Interviewer: The target is 2-iminobutanoate/2-iminopropanoate deaminase from bacteria, and the binder is a nanobody. Residues are numbered sequentially along each chain shown.
Target: MRTFVTQGDGLPVWDSPISHAVVVNDICYLSGQLSIDSAGRHVPGSARQEAARAFDNLFAALAAAGFAREDLTFIDIAFIDLADLPEVNALYIALFAQGRRPARTIYQAAALPYGGRIKVMGVAIRDTAGQATTQA
Starting binder: QVQLVESGGGLVQAGGTLKLSCAASGSTISIYTMAWYRQAPGKQRELVASIFLSGDTKYADSVKGRFTISKDNAENTLYLRMNSLKPEDTAVYYCKALDYIRRGREDYWGQGTQVTVSS

The two are predicted to dock like this:
């Protein structure tokens, strides 16, 4: 069964043709998030400021879908300028526990929606109650 | 784990001001969405204000324009400045760190501080 998360506490209200998250069993597919406030407006700032807001939105989508930050398995971060990587990494290192960080890809994009500096997306996986334990 | 200790409550006349503090230890508040909740006698605990990683804030309609949530990462402390207090603001106020970090863990709560607003 698929669950489509289109709204929740702390999530932007978008007219975009997307769900913030789609849950399939114990897998959560997250749409890309940018520095967007609750009214759906882009809030420009430093790369660190835009990343913080994008991650706030990503974590809000996770929570609305019934997942936790530690369930994040893969993270994709698009930059408009890779020179910003050190300051965004400083935030990233604080957000995820050493030795338990998600798989990650980063890249420089030609453009991002709204003229944003940072866009984040991810995939999260959780265990379910009553499901047999699997080895990695 | 983060431990949270509220202070700054007390008795105040209607129209007055109070500033609540929530000192955190064991972890930095910079990685949590932080919030203030309150519980009046015989009522359910309700959200008062939240502050996110970005510094964005949200307020309950009943307190908007009167209360200000803020944090000081250097002091590892969350604040709630309450202006124009009304008797209906009388409640125990709780500091909360929303644990989106670990699955299956409850959010972290302080023990609460009493605010009493006399008419």
């Amino acid at each position: 069964m698929r669950t489509f998360v289109t709204q929740g506490d702390g999530l932007p209200v978008w007219d975009s043709p997307i769900s913030h998250a789609v849950v399939v069993n114990d897998i959560c597919y997250l749409s890309g998030q940018l520095s967007i406030d609750s009214a759906g407006r882009h809030v420009p700032g430093s790369a660190r400021q835009e990343a913080a807001r994008a991650f706030d939105n990503l974590f809000a989508a996770l929570a609305a879908a019934g997942f936790a930050r530690e369930d994040l398995t893969f993270i994709d971060i698009a930059f408009i300028d890779l020179a910003d990587l050190p300051e965004v990494n400083a935030l990233y290192i604080a957000l995820f526990a050493q030795g338990r960080r998600p798989a990650r890809t980063i890249y420089q994009a030609a453009a991002l929606p709204y003229g944003g500096r940072i866009k984040v997306m991810g995939v999260a996986i959780r265990d379910t109650a009553g499901q047999a334990t699997t080895q990695a | 784990q983060v431990q949270l200790v509220e202070s700054g409550g007390g008795l105040v006349q209607a129209g007055g001001t109070l500033k609540l503090s929530c000192a955190a230890s064991g972890s930095t508040i910079s990685i949590y969405t932080m919030a203030w909740y309150r519980q009046a006698p015989g009522k359910q605990r309700e959200l008062v204000a939240s502050i996110f990683l970005s510094g964005d804030t949200k307020y309950a309609d009943s307190v908007k324009g009167r209360f200000t949530i803020s944090k000081d990462n250097a002091e590892n402390t969350l604040y709630l400045r309450m202006n124009s207090l009304k008797p209906e603001d009388t409640a125990v106020y709780y500091c909360k760190a929303l644990d989106y970090i670990r699955r299956g863990r409850e959010d972290y709560w302080g023990q609460g501080t009493q605010v009493t607003v006399s008419s």
The structures and the verdicts on each design are both computed, and none of the binding described here has been measured. The first design carries K58I. What is Lys58 doing beforehand?

Designer: Lys58 sits in CDR2 of the binder, at the edge of the interface, where it only grazes the target's Ser38. With isoleucine there, the design is a poorer predicted binder, so Lys58 stays. The model no longer settles on a reliable placement, so there are no new contacts to interpret. Losing a charged, water-friendly side chain may hurt at such an exposed edge, but the slight original contact doesn't explain the result.

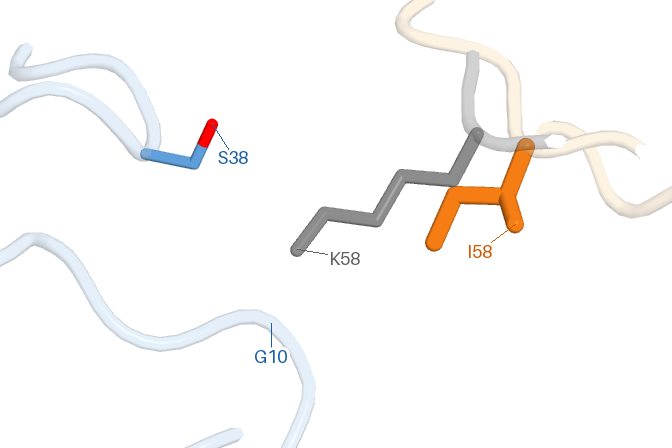
K58I in close-up, with the old side chain in gray, the new one in orange and the target's Gly10 and Ser38 in blue. Throughout, dashed lines are the polar contacts of just the one model drawn; the description keeps to bonds found in a majority of the models.

Interviewer: The next design changes CDR2 more heavily: F52R + L53Y + D56W. What do those residues touch?

Designer: Phe52 lightly touches the target's Asp56. Leu53 packs against the target's Asp56 and Phe59, and its backbone hydrogen-bonds to that same Asp56. The binder's own Asp56 forms a salt bridge with the target's Arg53. Together, the substitutions are predicted to destabilize the complex, and the running best is unchanged. No dependable binding arrangement emerges. Tryptophan cannot replace the negative charge that pairs with the target's Arg53, which probably contributes, but the design cannot show which substitution does the damage.

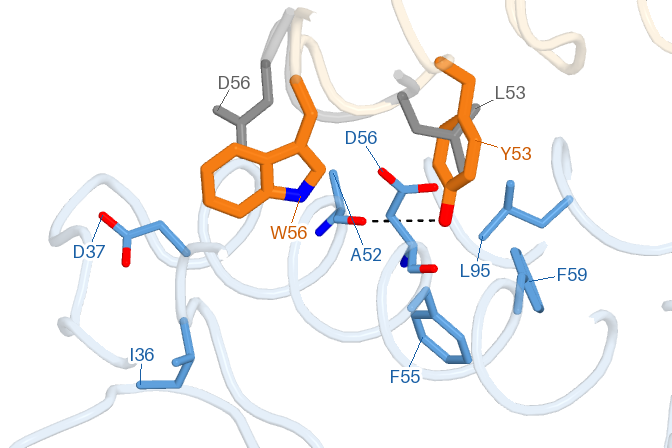
L53Y and D56W in close-up, near the target's Arg53-flanking residues Ala52, Phe55 and Asp56, with Phe59 and Leu95.

Interviewer: Now a single substitution in CDR1, I31E. What is at stake?

Designer: Ile31 packs on the target's Ala94, while its backbone hydrogen-bonds to the target's Arg69. The glutamate version is a poorer predicted binder, and Ile31 is kept. Its pose is too uncertain to read contacts from. The likely problem is polarity: a charged side chain is a poor match for the small, greasy surface of Ala94, and having Arg69 nearby evidently doesn't make up for it in the prediction.

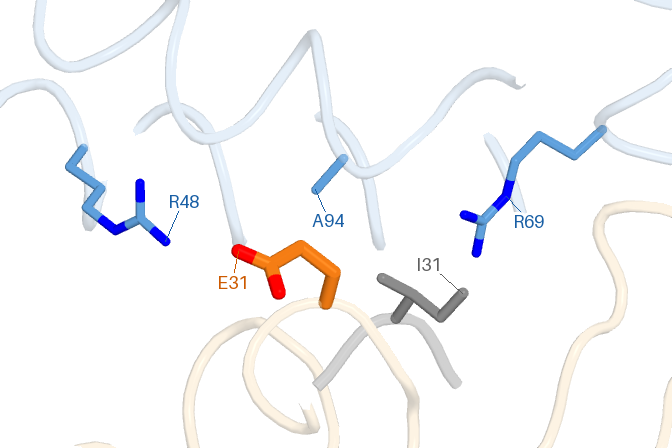
I31E in close-up, with the target's Arg48, Arg69 and Ala94.

Interviewer: Back to CDR2, with S54K. What does the serine contribute?

Designer: Ser54 is small and well engaged. It packs on the target's Ala52 and Arg53 and hydrogen-bonds to the target's Asp56, through its backbone and through a further bond. Lysine makes the design a much poorer predicted binder, so the serine remains. The model finds no trustworthy pose for it. Lysine's opposite charge to Asp56 might look attractive, but its length is probably too much for a spot filled by so small a residue.

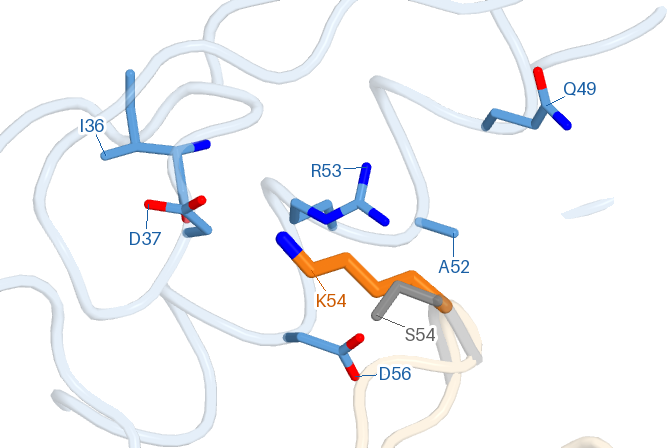
S54K laid onto the earlier design's pose, near the target's Ala52, Arg53 and Asp56.

Interviewer: Then S54N tests a smaller, uncharged side chain at the same place. Does the same serine network apply?

Designer: Yes, the starting contacts are the same: Ala52, Arg53 and Asp56 of the target. Asparagine is also predicted to destabilize the complex strongly, and Ser54 is retained. Again the placement is unreliable. Because asparagine is polar and neutral, charge cannot be the whole story; the added size is the more likely difficulty.

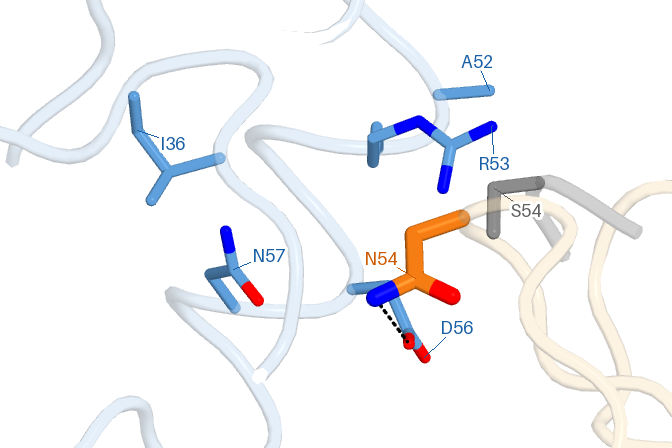
S54N in close-up, with the target's Ala52, Arg53 and Asp56.

Interviewer: Next is CDR3, with Y100R. What does the tyrosine do?

Designer: Tyr100 packs on the target's Ala63 and shares a backbone-to-backbone hydrogen bond with the target's Arg69. With arginine, the design is a better predicted binder and becomes the running best. Arg100 keeps both of those contacts and shows no new one, so the contacts leave the gain unexplained.

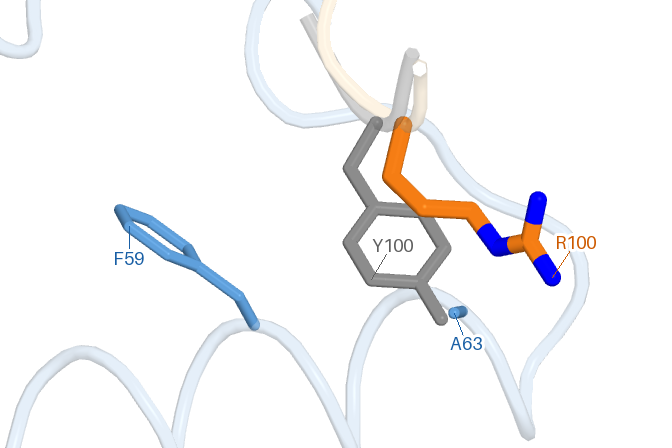
Y100R in close-up, with the target's Phe59 and Ala63.

Interviewer: The following design puts tyrosine back and changes two other loops: I31D + L53I + R100Y. What are the old residues holding?

Designer: Ile31 still packs on the target's Ala94 and Arg100 on Ala63, each with its hydrogen bond to Arg69. Leu53 now packs on the target's Phe59 and Leu95, with its backbone bonded to Asp56. The combination is a much poorer predicted binder, and all the old residues stay. No pose is reliable enough to compare. Placing a charged aspartate beside Ala94 is a plausible liability, but the blame cannot be divided among the substitutions.

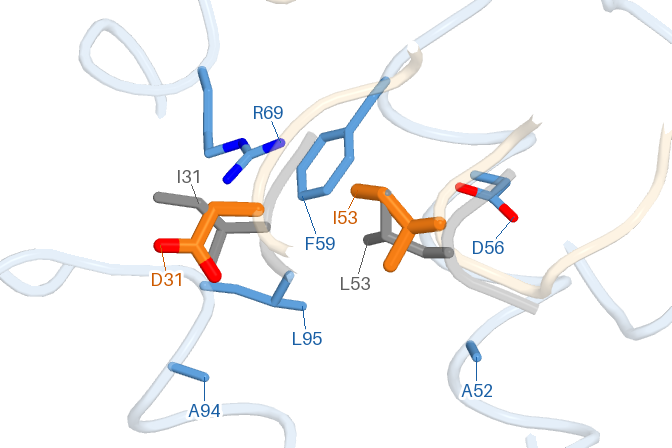
I31D and L53I in close-up, with the target's Ala94, Phe59, Leu95 and Asp56.

Interviewer: If position 54 dislikes bulk, what about S54G, which removes the side chain?

Designer: The serine is still packing on the target's Ala52 and Arg53 and hydrogen-bonding to Asp56. Glycine gives a poorer predicted binder, though the loss is less severe than with lysine or asparagine, and Ser54 stays. Gly54 keeps only faint contact with those target residues. The likely cost is the serine's small polar side chain, which glycine lacks.

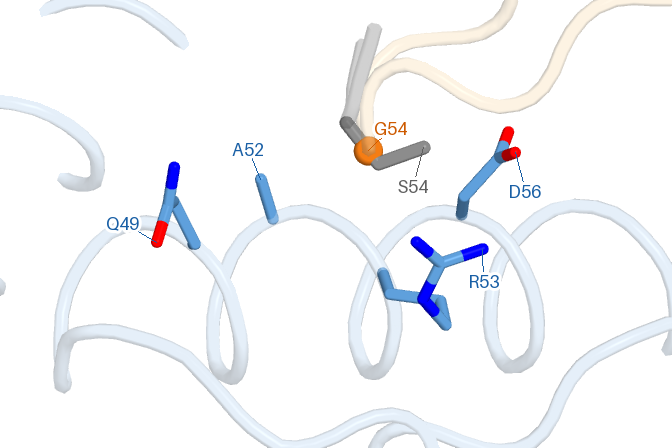
S54G in close-up, with the target's Ala52, Arg53 and Asp56.

Interviewer: Now R103P in CDR3. What does that arginine hold?

Designer: Arg103 forms a salt bridge with the target's Asp71 and packs on Ala68, Asp71 and Arg126. Proline is predicted to destabilize the complex, and Arg103 is kept. The whole pose shifts, with Pro103 resting on the target's Ala63 and Gly66. The binder's Asp99 and Arg102 gain salt bridges to the target's Arg69 and Asp71, but Arg100 and Ile101 lose their backbone bonds to Arg69 and Glu70. Proline has no charge to offer Asp71, which probably counts against it.

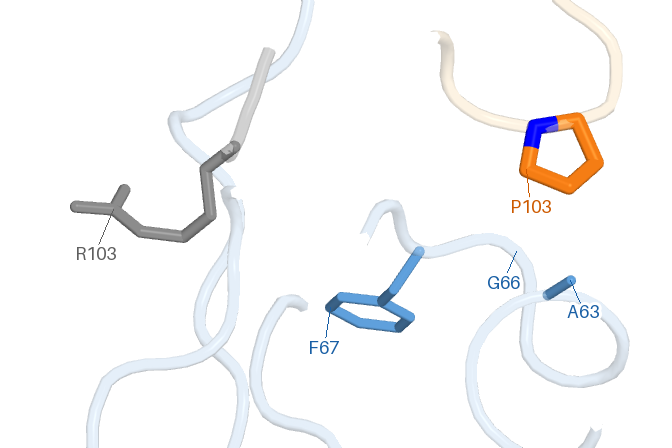
R103P with the old binder laid onto the new pose, near the target's Ala63, Gly66 and Phe67.

Interviewer: A gentler substitution follows, I101V. What changes when so little is removed?

Designer: Ile101 packs on the target's Arg69 and pairs backbone-to-backbone with Glu70. Valine makes a poorer predicted binder, so the isoleucine stays. Val101 keeps the backbone pairing but loses the packing on Arg69. The shorter side chain probably reaches that arginine less well.

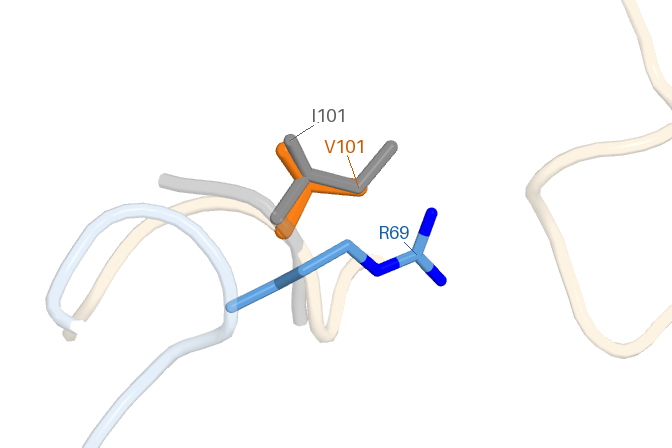
I101V in close-up, with the target's Arg69.

Interviewer: Position 103 again, this time with a large aromatic: R103W?

Designer: The arginine is still paired with the target's Asp71 and packed against Ala68 and Arg126. Tryptophan makes the design a much poorer predicted binder, and Arg103 remains. The model gives no reliable placement. As with proline, the positive charge facing Asp71 is gone, and tryptophan's size evidently doesn't compensate.

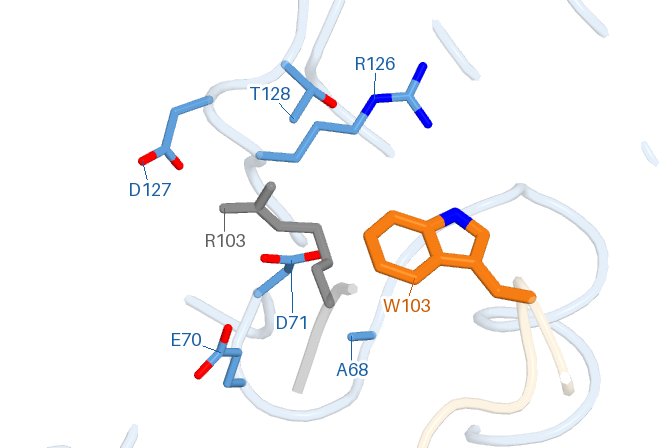
R103W laid onto the earlier design's pose, with the target's Ala68, Asp71 and Arg126 among the residues drawn.

Interviewer: Next come I31S + R100F together. What do they replace?

Designer: They replace Ile31's packing on the target's Ala94 and Arg100's packing on Ala63; both residues also hydrogen-bond to Arg69. The pair is predicted to destabilize the complex, and neither substitution is carried forward. Ser31 keeps its backbone bond but loses Ala94, as might be expected of a smaller, more polar side chain. Phe100 packs on Arg69 and bonds through its backbone to Arg69 and Glu70, while neighboring Ile101 and Arg102 lose their contacts with Glu70. The separate effects remain unknown.

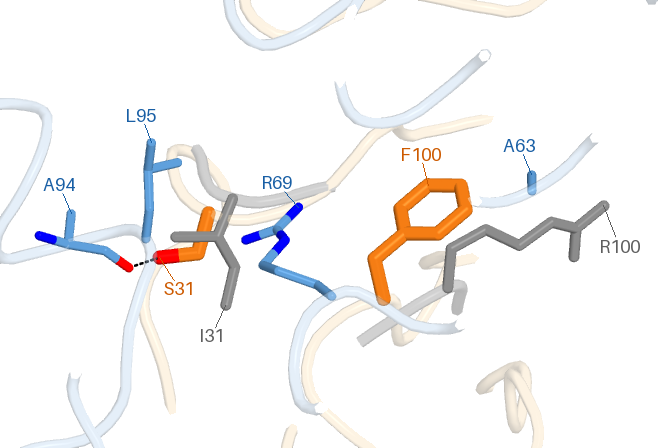
I31S and R100F in close-up, with the target's Ala63, Arg69, Ala94 and Leu95.

Interviewer: S54E brings a negative charge to the serine position. How does it compare?

Designer: Ser54 has the same role as before, against the target's Ala52, Arg53 and Asp56. Glutamate is a much poorer predicted binder, and the serine stays. No settled pose appears. Lysine, asparagine and glutamate differ in charge but are all larger than serine, so size again looks like the common problem.

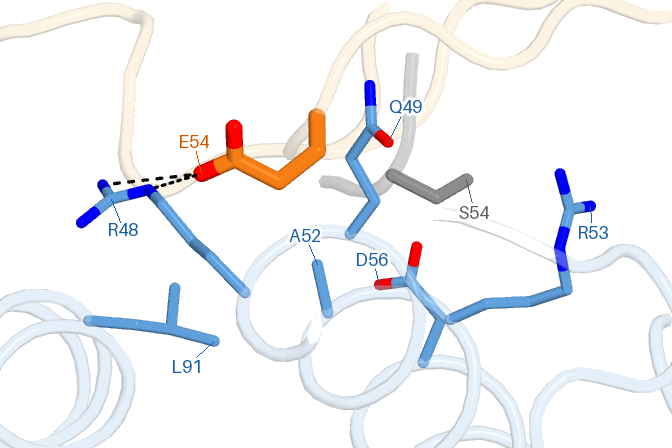
S54E in close-up, with the target's Ala52, Arg53 and Asp56 among the residues drawn.

Interviewer: Now a triple: T33V + L53M + I101E. Where do these sit?

Designer: Thr33, in CDR1, has no steady target contact. Leu53 packs on the target's Phe59 and Leu95 and bonds through its backbone to Asp56. Ile101 packs on Arg69 and pairs with Glu70's backbone. Together they make a better predicted binder, and all three enter the running best. Met53 now also packs on the target's Phe55 and Asp56, Glu101 keeps the old contacts, and Val33 only brushes Asp56. Elsewhere, Phe52 gains packing on Asp56 and Arg103 on Phe67, while Ile31 loses its backbone bond. Glutamate's charge plausibly suits Arg69, but the credit belongs to the set.

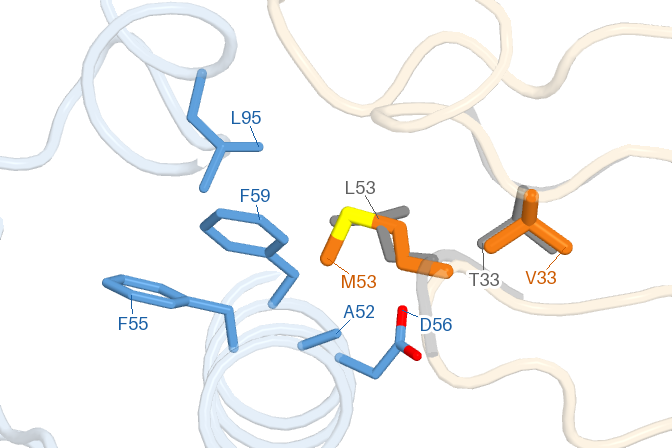
T33V and L53M in close-up, with the target's Phe55, Asp56, Phe59 and Leu95.

Interviewer: M53I then tests the new methionine by itself. What could it lose?

Designer: Met53 is spread across the target's Phe55, Asp56, Phe59 and Leu95, with a backbone bond to Asp56. Isoleucine is a poorer predicted binder, so methionine stays. Ile53 keeps the backbone bond and the packing on Asp56 and Phe59, but loses Phe55 and Leu95. Ile31 regains its bond to Arg69, evidently not enough to compensate. Methionine's longer side chain probably covers this greasy patch better.

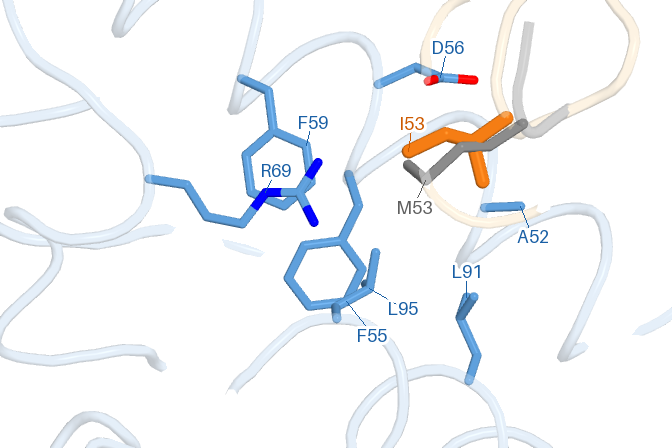
M53I in close-up, with the target's Phe55, Asp56, Phe59 and Leu95.

Interviewer: Next door, F52Y adds just a hydroxyl group. What is the phenylalanine touching?

Designer: Phe52 packs on the target's Asp56. Tyrosine is predicted to stabilize the complex, and the design becomes the running best. Tyr52 packs on the same aspartate, and Met53 gains contact with Ala52. A more polar ring may sit more comfortably beside a charged residue, though no new hydrogen bond is seen.

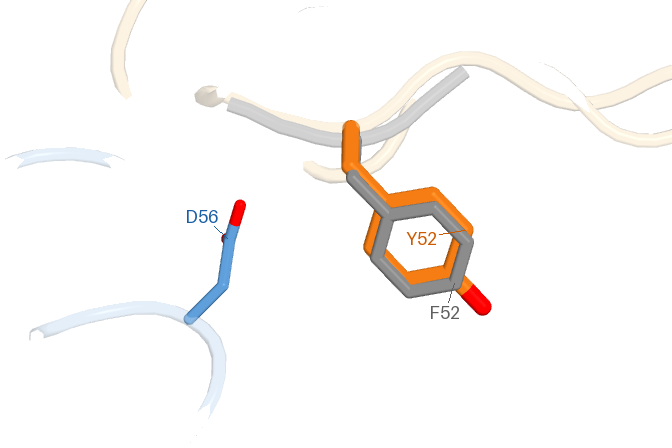
F52Y in close-up, with the target's Asp56.

Interviewer: Glycine returns at 54, now with a CDR3 partner: S54G + R105S. What do the old residues do?

Designer: Ser54 packs on the target's Arg53 and hydrogen-bonds to Asp56 through its backbone and a further bond. Arg105 has no steady target contact. The pair is a better predicted binder, and both substitutions are carried forward. Gly54 bonds through its backbone to Arg53 and Asp56, while Ser105 still touches nothing steadily. Glycine alone did worse in an earlier background, so either the partner or the changed surroundings could matter; the contacts don't settle it.

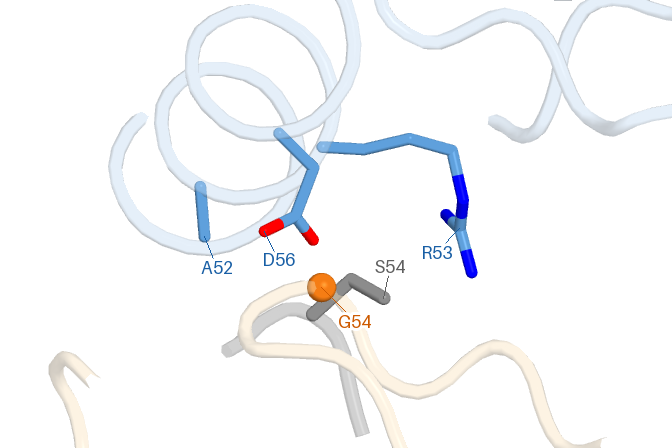
S54G in close-up, with the target's Ala52, Arg53 and Asp56.

Interviewer: Which design stands as the overall best, and what does its interface look like?

Designer: It is this last one, carrying T33V + F52Y + L53M + S54G + Y100R + I101E + R105S. It is a far better predicted binder than the start, with a confidently modelled interface. Arg100 now forms a salt bridge with the target's Asp56, and Glu101 forms one with Arg69. The binder's Asp56 still pairs with the target's Arg53, and Arg103 with Asp71.
Final binder: QVQLVESGGGLVQAGGTLKLSCAASGSTISIYVMAWYRQAPGKQRELVASIYMGGDTKYADSVKGRFTISKDNAENTLYLRMNSLKPEDTAVYYCKALDRERRGSEDYWGQGTQVTVSS

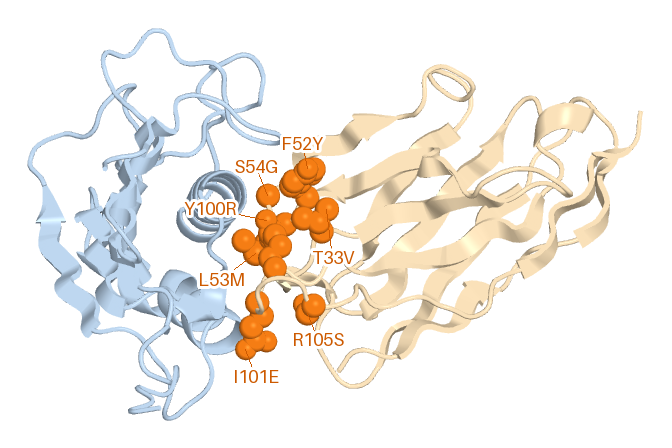
The whole final complex, with the target in pale blue, the binder in pale orange and the side chains that differ from the start as orange spheres.

Interviewer: What, then, does this target want from a binder?

Designer: The predictions favor greasy side chains against its hydrophobic patches and matched charges around them. At position 31, they favor isoleucine against Ala94; acidic or small polar replacements lose, though only glutamate is tested alone. At 53, a long, flexible methionine beats isoleucine directly, while its advantage over leucine comes from a group. At 52, tyrosine beats phenylalanine beside the target's Asp56.

Charge matters most clearly at 103, where the predictions favor arginine facing Asp71 over proline or tryptophan. They also favor arginine over tyrosine at 100. At 101, valine loses to isoleucine, and glutamate facing Arg69 is promising but untested alone. Keeping the binder's Asp56 opposite the target's Arg53 looks sensible, though its only replacement came in a group. Lysine is favored over isoleucine at 58, for reasons that remain unclear.

Position 54 needs something small: lysine, asparagine and glutamate all lose heavily, and glycine succeeds only alongside R105S in a later background. The things to avoid are bulk at 54, charge against Ala94, and the loss of the arginine that faces Asp71.